# A nanobody against a bacterial nucleotidyltransferase domain-containing protein

The binder covers a helical patch rich in phenylalanine, together with a neighbouring strand and several acidic side chains, on a bacterial nucleotidyltransferase domain-containing protein. All structures and binding outcomes here come from prediction, and none is measured.

Target sequence: MNANVLTKATDILKKAGCTEVYLFGSQATGHAHANSDVDLGVFGLSPSLFFRTHFELENALNMKVDLVDFDYERSFYEMLNSIGELKKIG

Starting nanobody (VHH, 117 residues): QLQLVESGGGLVQAGGSLRLSCTASGSASYMGWFRQGPGKEREFVASIDVSSGETYYVDSVKGRFTISRDNAKNTLYLQMNSLKSEDTAVYYCAALSYYDYRSKYHWGKGTRVTVSS

Structure prediction before any mutation:
Amino acid sequence: MNANVLTKATDILKKAGCTEVYLFGSQATGHAHANSDVDLGVFGLSPSLFFRTHFELENALNMKVDLVDFDYERSFYEMLNSIGELKKIG
Amino acid sequence: QLQLVESGGGLVQAGGSLRLSCTASGSASYMGWFRQGPGKEREFVASIDVSSGETYYVDSVKGRFTISRDNAKNTLYLQMNSLKSEDTAVYYCAALSYYDYRSKYHWGKGTRVTVSS
């Protein structure tokens, strides 16, 4: 995945109020294929903004995005962090 | 497969009101309304977090549109007041569901709203 995609994603998520932005999954581990999903995890996103923000990400990136709110999926965040499968991008 | 069926679209005069309905065959984490105007891309209108009831609106509809949900009927509503010609669009009911940290969109077929001046 090129750096322009990560910059677009980070900009959108920060403008939506996210305090931290992470990449995980195949894009973070270097096993991504051309049609791979973008797996993003965030802290600080208001629940009311989730659906709009997810739609905005997919439109801007022209890619399938899985967005995980780590404020609610804290154990998933901790599991990924403990096995070294998170990359902080913002 | 989550099925979404919209109704309530039609022709209405500017300044008028219309209520859209969307019946869902099951549950989702978020539900919302999107619209696609003539020659435009589909855009976000409003959403509701099903568990908390929190709502969000695009600025252009704040104060005019109200999203709500009847949990017992699995039905989503969009009350549209003070309609303007720029609200003319096909309105789509949408749902965002999660399974195993993956998201999936579900879309209705849309209901047409035409606002005449």
């Amino acid at each position: 995945m090129n750096a322009n995609v990560l910059t677009k994603a980070t900009d959108i998520l920060k403008k939506a109020g996210c305090t931290e932005v992470y990449l995980f999954g195949s894009q973070a581990t270097g096993h991504a294929h051309a049609n791979s999903d973008v797996d993003l995890g965030v802290f600080g996103l208001s629940p009311s903004l989730f659906f709009r923000t997810h739609f905005e990400l997919e439109n801007a990136l022209n890619m399938k995005v899985d967005l995980v709110d780590f404020d609610y999926e804290r154990s998933f965040y901790e599991m990924l962090n403990s096995i070294g499968e998170l990359k902080k991008i913002g | 497969q989550l099925q979404l069926v919209e109704s309530g679209g039609g022709l209405v005069q500017a300044g008028g009101s219309l209520r859209l309905s969307c019946t869902a065959s099951g549950s989702a984490s978020y539900m919302g309304w999107f619209r696609q105007g003539p020659g435009k891309e589909r855009e976000f209108v409003a959403s509701i977090d099903v568990s908390s009831g929190e709502t969000y609106y695009v600025d252009s509809v704040k104060g005019r549109f109200t999203i709500s949900r009847d949990n017992a009927k699995n039905t989503l509503y969009l009350q549209m007041n003070s309609l303007k010609s720029e609200d003319t669009a096909v309105y789509y009911c949408a749902a965002l569901s999660y399974y195993d940290y993956r998201s999936k969109y579900h879309w209705g077929k849309g209901t047409r709203v035409t606002v005449s001046s």

Numbering is sequential along each chain and follows no antibody scheme. Initially, binder residues including Tyr30, Phe34, Leu96 and Tyr105 surround target Phe51, while binder Arg102 and Ser103 meet the strand around target Asp66. Each mutant is made from the best design so far, the incumbent, and compared with it.

## The rim and the aromatic patch

The first mutant combines E54N and Y101R. Binder Glu54 grazes target Pro47 and Ser48, and Tyr101 rests against target Glu73 and Phe76. Introducing the pair is predicted to lower binding. No reliable complex emerges; lost aromatic packing may contribute, but neither mutation is isolated.

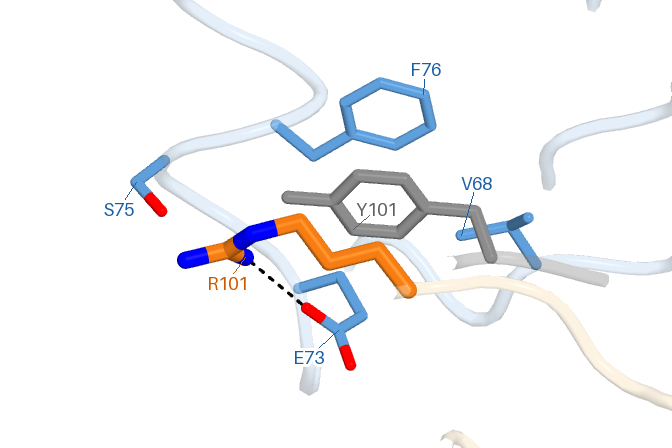
Y101R near target Val68, Glu73, Ser75 and Phe76, with the old side chain gray, the new one orange and target residues blue. In every panel, a dashed line is a polar contact in that particular model; a bond that most other predictions lack is treated as absent in the text.

R102K and Y105W come together. Arg102 forms salt bridges with target Asp37 and Asp66, while Tyr105 lies against target Phe51, His54 and Phe55, hydrogen-bonding to His54 and the Phe55 backbone. The pair favors modelled binding, and both are carried forward. Lys102 adds a salt bridge to target Asp39, and Trp105 keeps the packing without those hydrogen bonds. Either the wider charge pairing or the larger ring could be responsible.

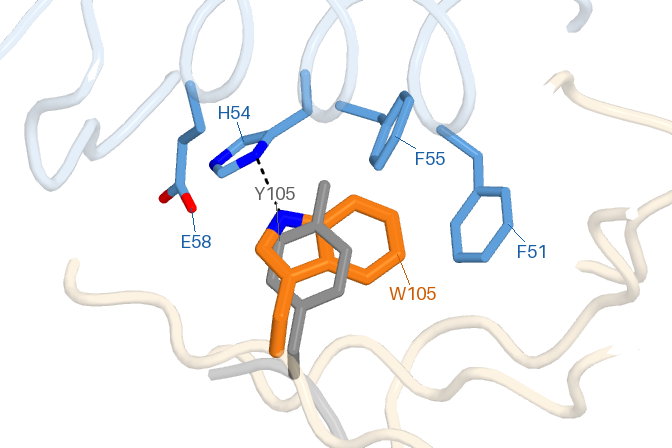
Y105W beside target Phe51, His54, Phe55 and Glu58.

A94I enlarges a binder residue that only brushes target Phe51. Prediction places it far below the incumbent. The mutant finds no dependable binding position, suggesting that a branched side chain does not fit here.

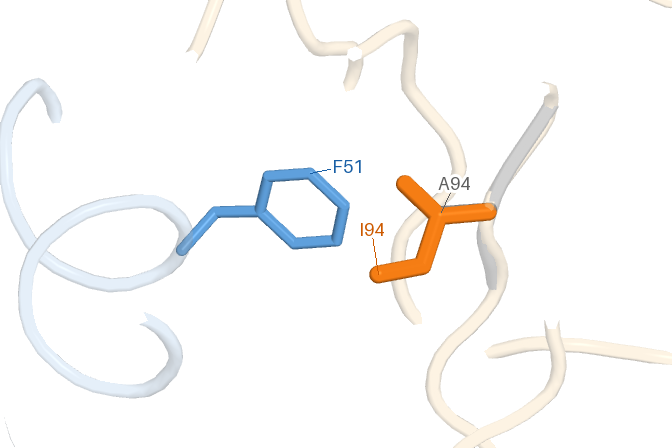
A94I, overlaid on the earlier design's pose, beside target Phe51.

G32P replaces a glycine that also lies just within reach of target Phe51. Introducing it is expected to lower binding sharply. The complex becomes uncertain, perhaps because proline distorts the binder's strand or crowds the target's ring.

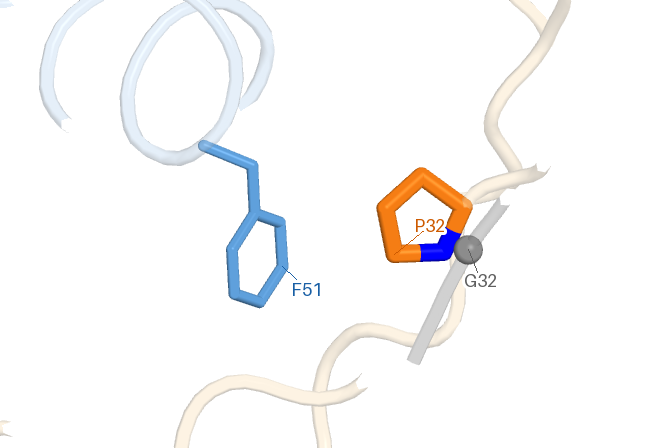
G32P beside target Phe51.

A94L and K102R alter the alanine near target Phe51 and the lysine paired with target Asp37, Asp39 and Asp66. Together they strongly disfavor predicted binding. No convincing arrangement is found. Because the starting binder accommodates Arg102 and Ile94 alone is harmful, bulk at position 94 is the likelier cause, though unproven.

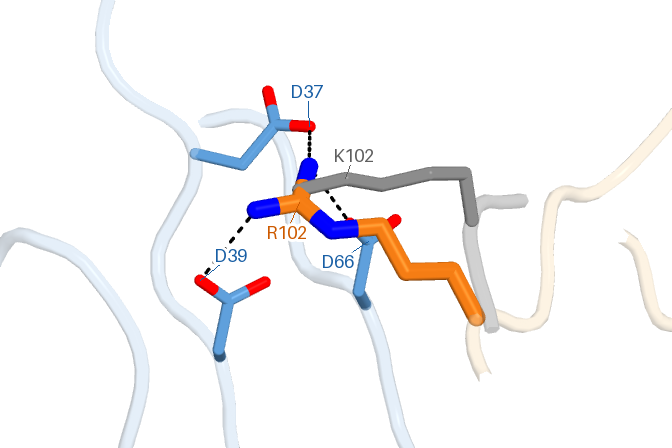
K102R near target Asp37, Asp39 and Asp66.

## The strand edge and its neighbours

S103R replaces a serine that hydrogen-bonds to target His54 and along target Lys64, Val65 and Asp66. The computed result falls far below the incumbent. The binder has no settled placement, plausibly because arginine is too long for this closely bonded site.

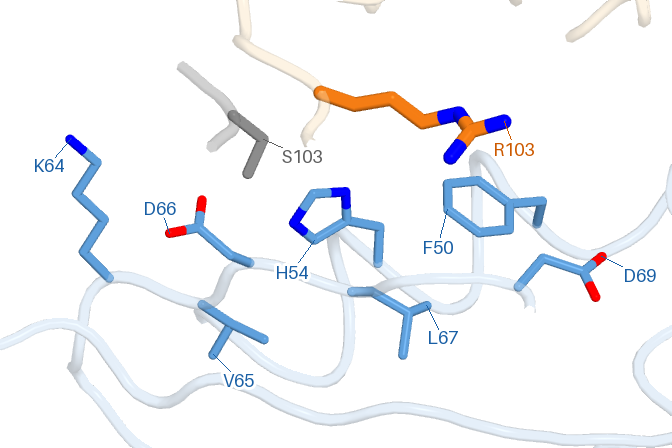
S103R among target Phe50, His54 and Lys64 through Leu67.

G32K and K104Y change the glycine beside target Phe51 and a lysine with no persistent target contact. Introducing both is predicted to lower binding greatly. No reliable complex forms. Crowding at position 32 would also fit the proline result, although Tyr104 may contribute.

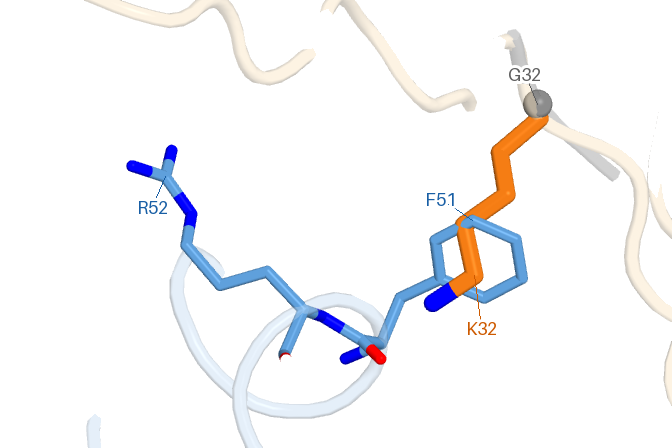
G32K, overlaid on the earlier design's pose, near target Phe51 and Arg52.

S103T adds a methyl group to the serine bonded to target His54 and the strand. It strongly favors modelled binding and is kept. Thr103 retains most of the hydrogen bonds and now nestles against target Phe50 and His54. Binder Tyr98 gains a hydrogen bond to target Glu73, while binder Lys102 loses its bridges to target Asp37 and Asp39. The methyl probably fills a small gap while leaving the hydroxyl available.

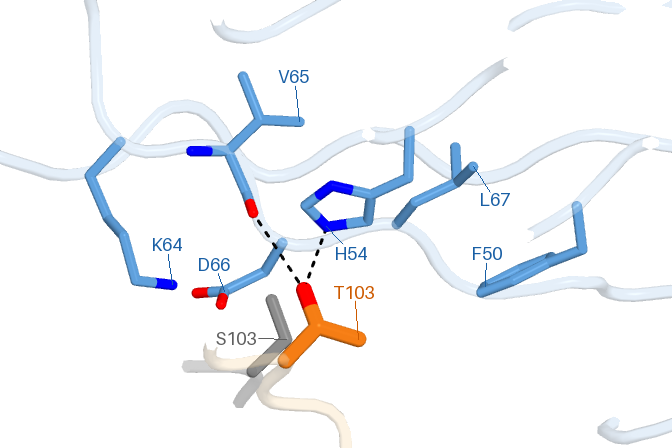
S103T among target Phe50, His54 and Lys64 through Leu67.

K102D reverses the charge of the lysine still paired with target Asp66. Prediction ranks it far below the incumbent. The binding position becomes uncertain, consistent with repulsion from the target's cluster of aspartates.

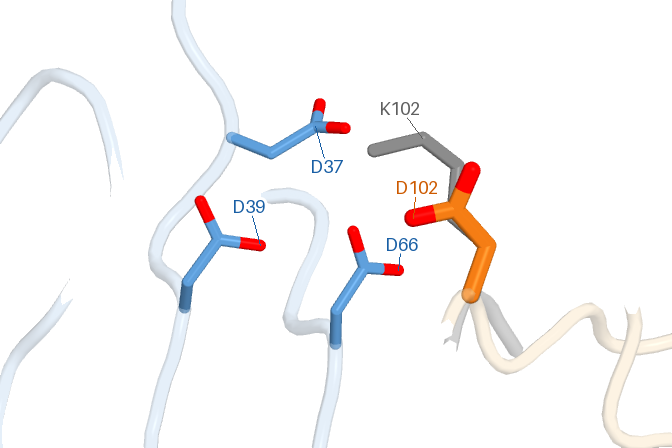
K102D near target Asp37, Asp39 and Asp66.

## The binder loops around target Phe50 and Glu73

L96M changes a leucine seated against target Phe50, Phe51 and His54. Introducing it is expected to lower binding substantially. Methionine touches the same residues, but binder Tyr98 loses its hydrogen bond to target Glu73. The local contacts do not explain the drop; leucine's branched shape may steady the loop.

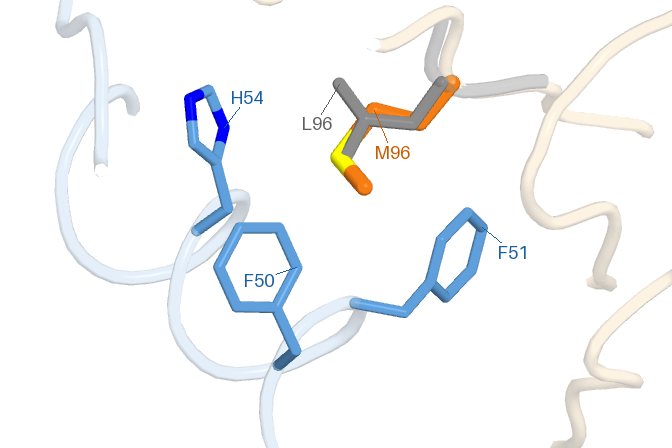
L96M against target Phe50, Phe51 and His54.

Y98F removes the hydroxyl from the tyrosine bonded to target Glu73. This mutation strongly disfavors predicted binding. Phe98 lies against target Phe50 instead, which suggests that ring packing cannot replace the polar link.

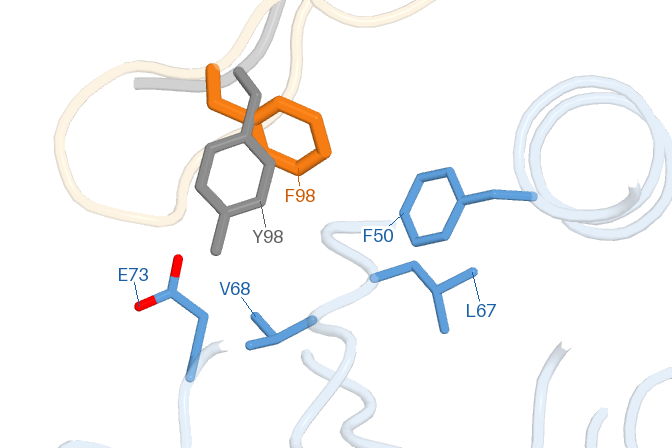
Y98F near target Phe50, Leu67, Val68 and Glu73.

Y30E puts an acid in place of a ring that contacts target Phe50 and Phe51. Modelling places it above the incumbent, and it is carried forward. Glu30 touches only target Phe51. Elsewhere, binder Tyr56 reaches target Pro47, the binder Tyr57 backbone bonds to target Arg52, and binder Thr103 bonds to the target Leu67 backbone. Removing the ring may let the whole binder settle more favorably.

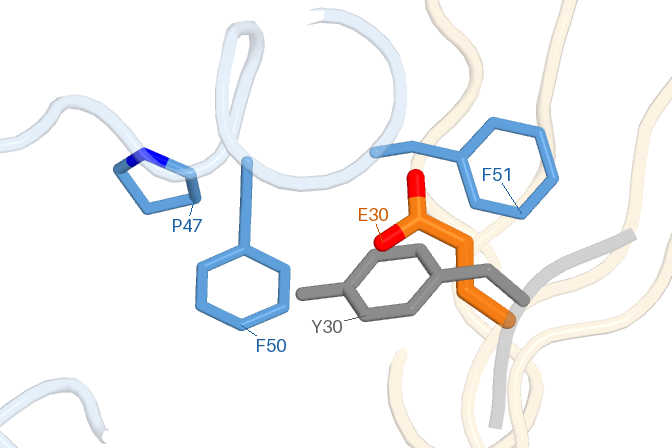
Y30E near target Pro47, Phe50 and Phe51.

E30F swaps that glutamate, which leans on target Phe51, for an aromatic residue. Introducing it is predicted to lower binding markedly. Phe30 regains contact with target Phe50, but the contacts that arrived with Glu30 disappear, even as other packing forms. With both tyrosine and phenylalanine trailing glutamate, a ring here seems to compromise the fit elsewhere.

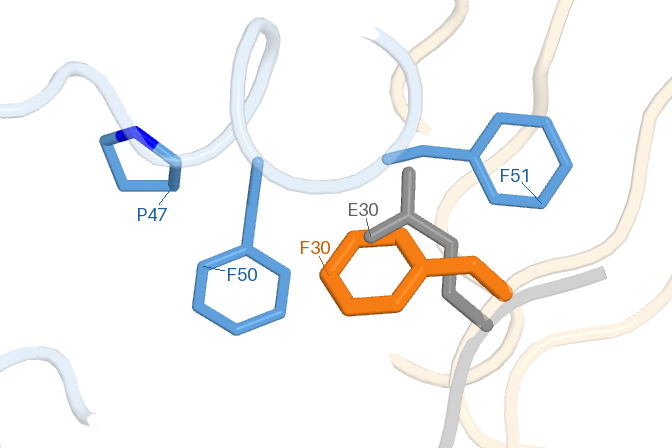
E30F near target Pro47, Phe50 and Phe51.

Y98I and T103P replace the tyrosine bonded to target Glu73 and the threonine bonded to target His54 and the strand. The pair heavily disfavors computed binding. Ile98 makes no lasting contact, and Pro103 touches target His54 and Asp66 without hydrogen bonds. Proline lacks both a hydroxyl and a backbone NH, which probably explains the missing bonds, but either mutation could drive the decline.

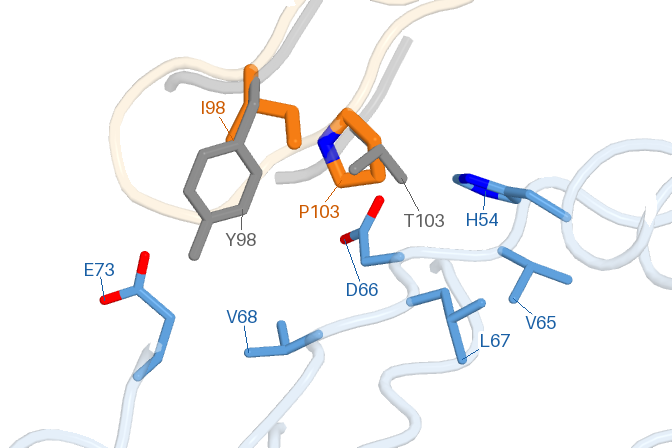
T103P and Y98I near target His54, Val65 through Val68, and Glu73.

S29D adds a charge where serine has no regular contact with the target. Prediction puts it far below the incumbent. Asp29 also stays clear of the target, so direct contacts offer no explanation. An indirect loop shift is possible: binder Tyr98, Thr103 and Trp105 lose the incumbent's hydrogen bonds to target Glu73, Leu67 and His54, respectively, although other polar contacts appear.

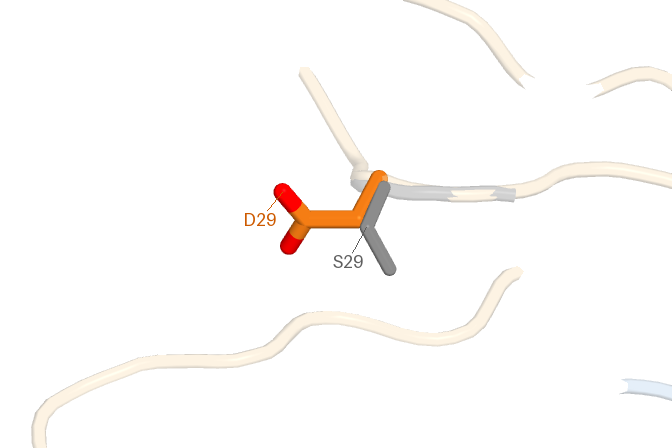
S29D, with no target residue close enough to be drawn.

Y98L substitutes an aliphatic side chain for the tyrosine that touches and hydrogen-bonds to target Glu73. Introducing it is expected to lower binding considerably. Leu98 has no stable partner, and hydrogen bonds from binder Thr103 to target Leu67 and binder Trp105 to target His54 vanish. Binder Lys102 regains bridges to target Asp37 and Asp39, apparently too little to offset the loss of tyrosine's reach and hydroxyl.

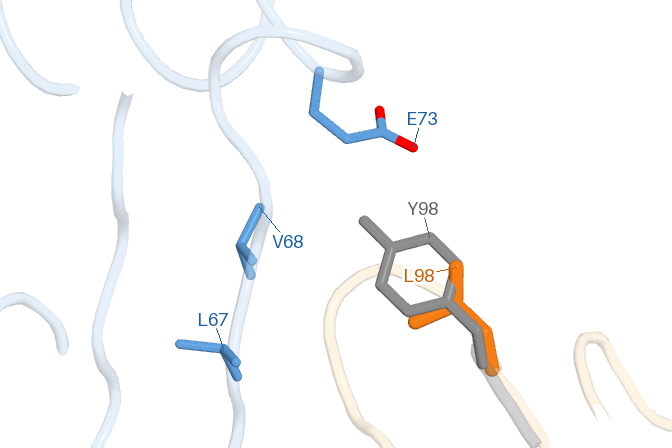
Y98L near target Leu67, Val68 and Glu73.

## The whole interface

The best design carries Y30E, R102K, S103T and Y105W. It ranks far above the start in predicted binding, and its interface is modelled with confidence.

Final sequence: QLQLVESGGGLVQAGGSLRLSCTASGSASEMGWFRQGPGKEREFVASIDVSSGETYYVDSVKGRFTISRDNAKNTLYLQMNSLKSEDTAVYYCAALSYYDYKTKWHWGKGTRVTVSS

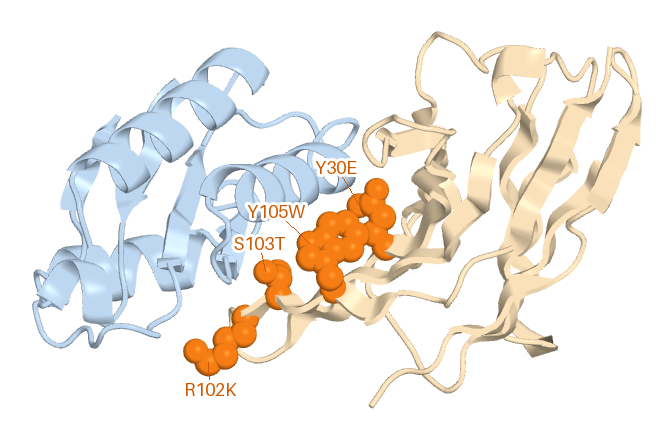
The final complex, with the target pale blue, the binder pale orange and side chains that differ from the start as orange spheres.

The predictions favor a hydrophobic cover over target Phe50, Phe51, His54 and Phe55, supplied by binder Phe34, Phe44, Leu96, Trp105 and Trp107. Shape appears to matter as well as hydrophobicity: leucine outperforms methionine at binder position 96, and every mutant that enlarges binder Gly32 or Ala94 fares much worse. At binder position 30, glutamate is preferred to either ring tried.

Beside this patch, the predictions favor threonine at binder position 103, bonding to target His54 and the strand backbone, and tyrosine at 98, bonding to target Glu73. They also favor a positive residue at 102 facing target Asp66, although extra salt bridges do not reliably signal a better design. The changes to avoid in the binder are added bulk at 32 or 94, arginine and probably proline at 103, loss of the Tyr98 hydroxyl, and aspartate at 29 or 102.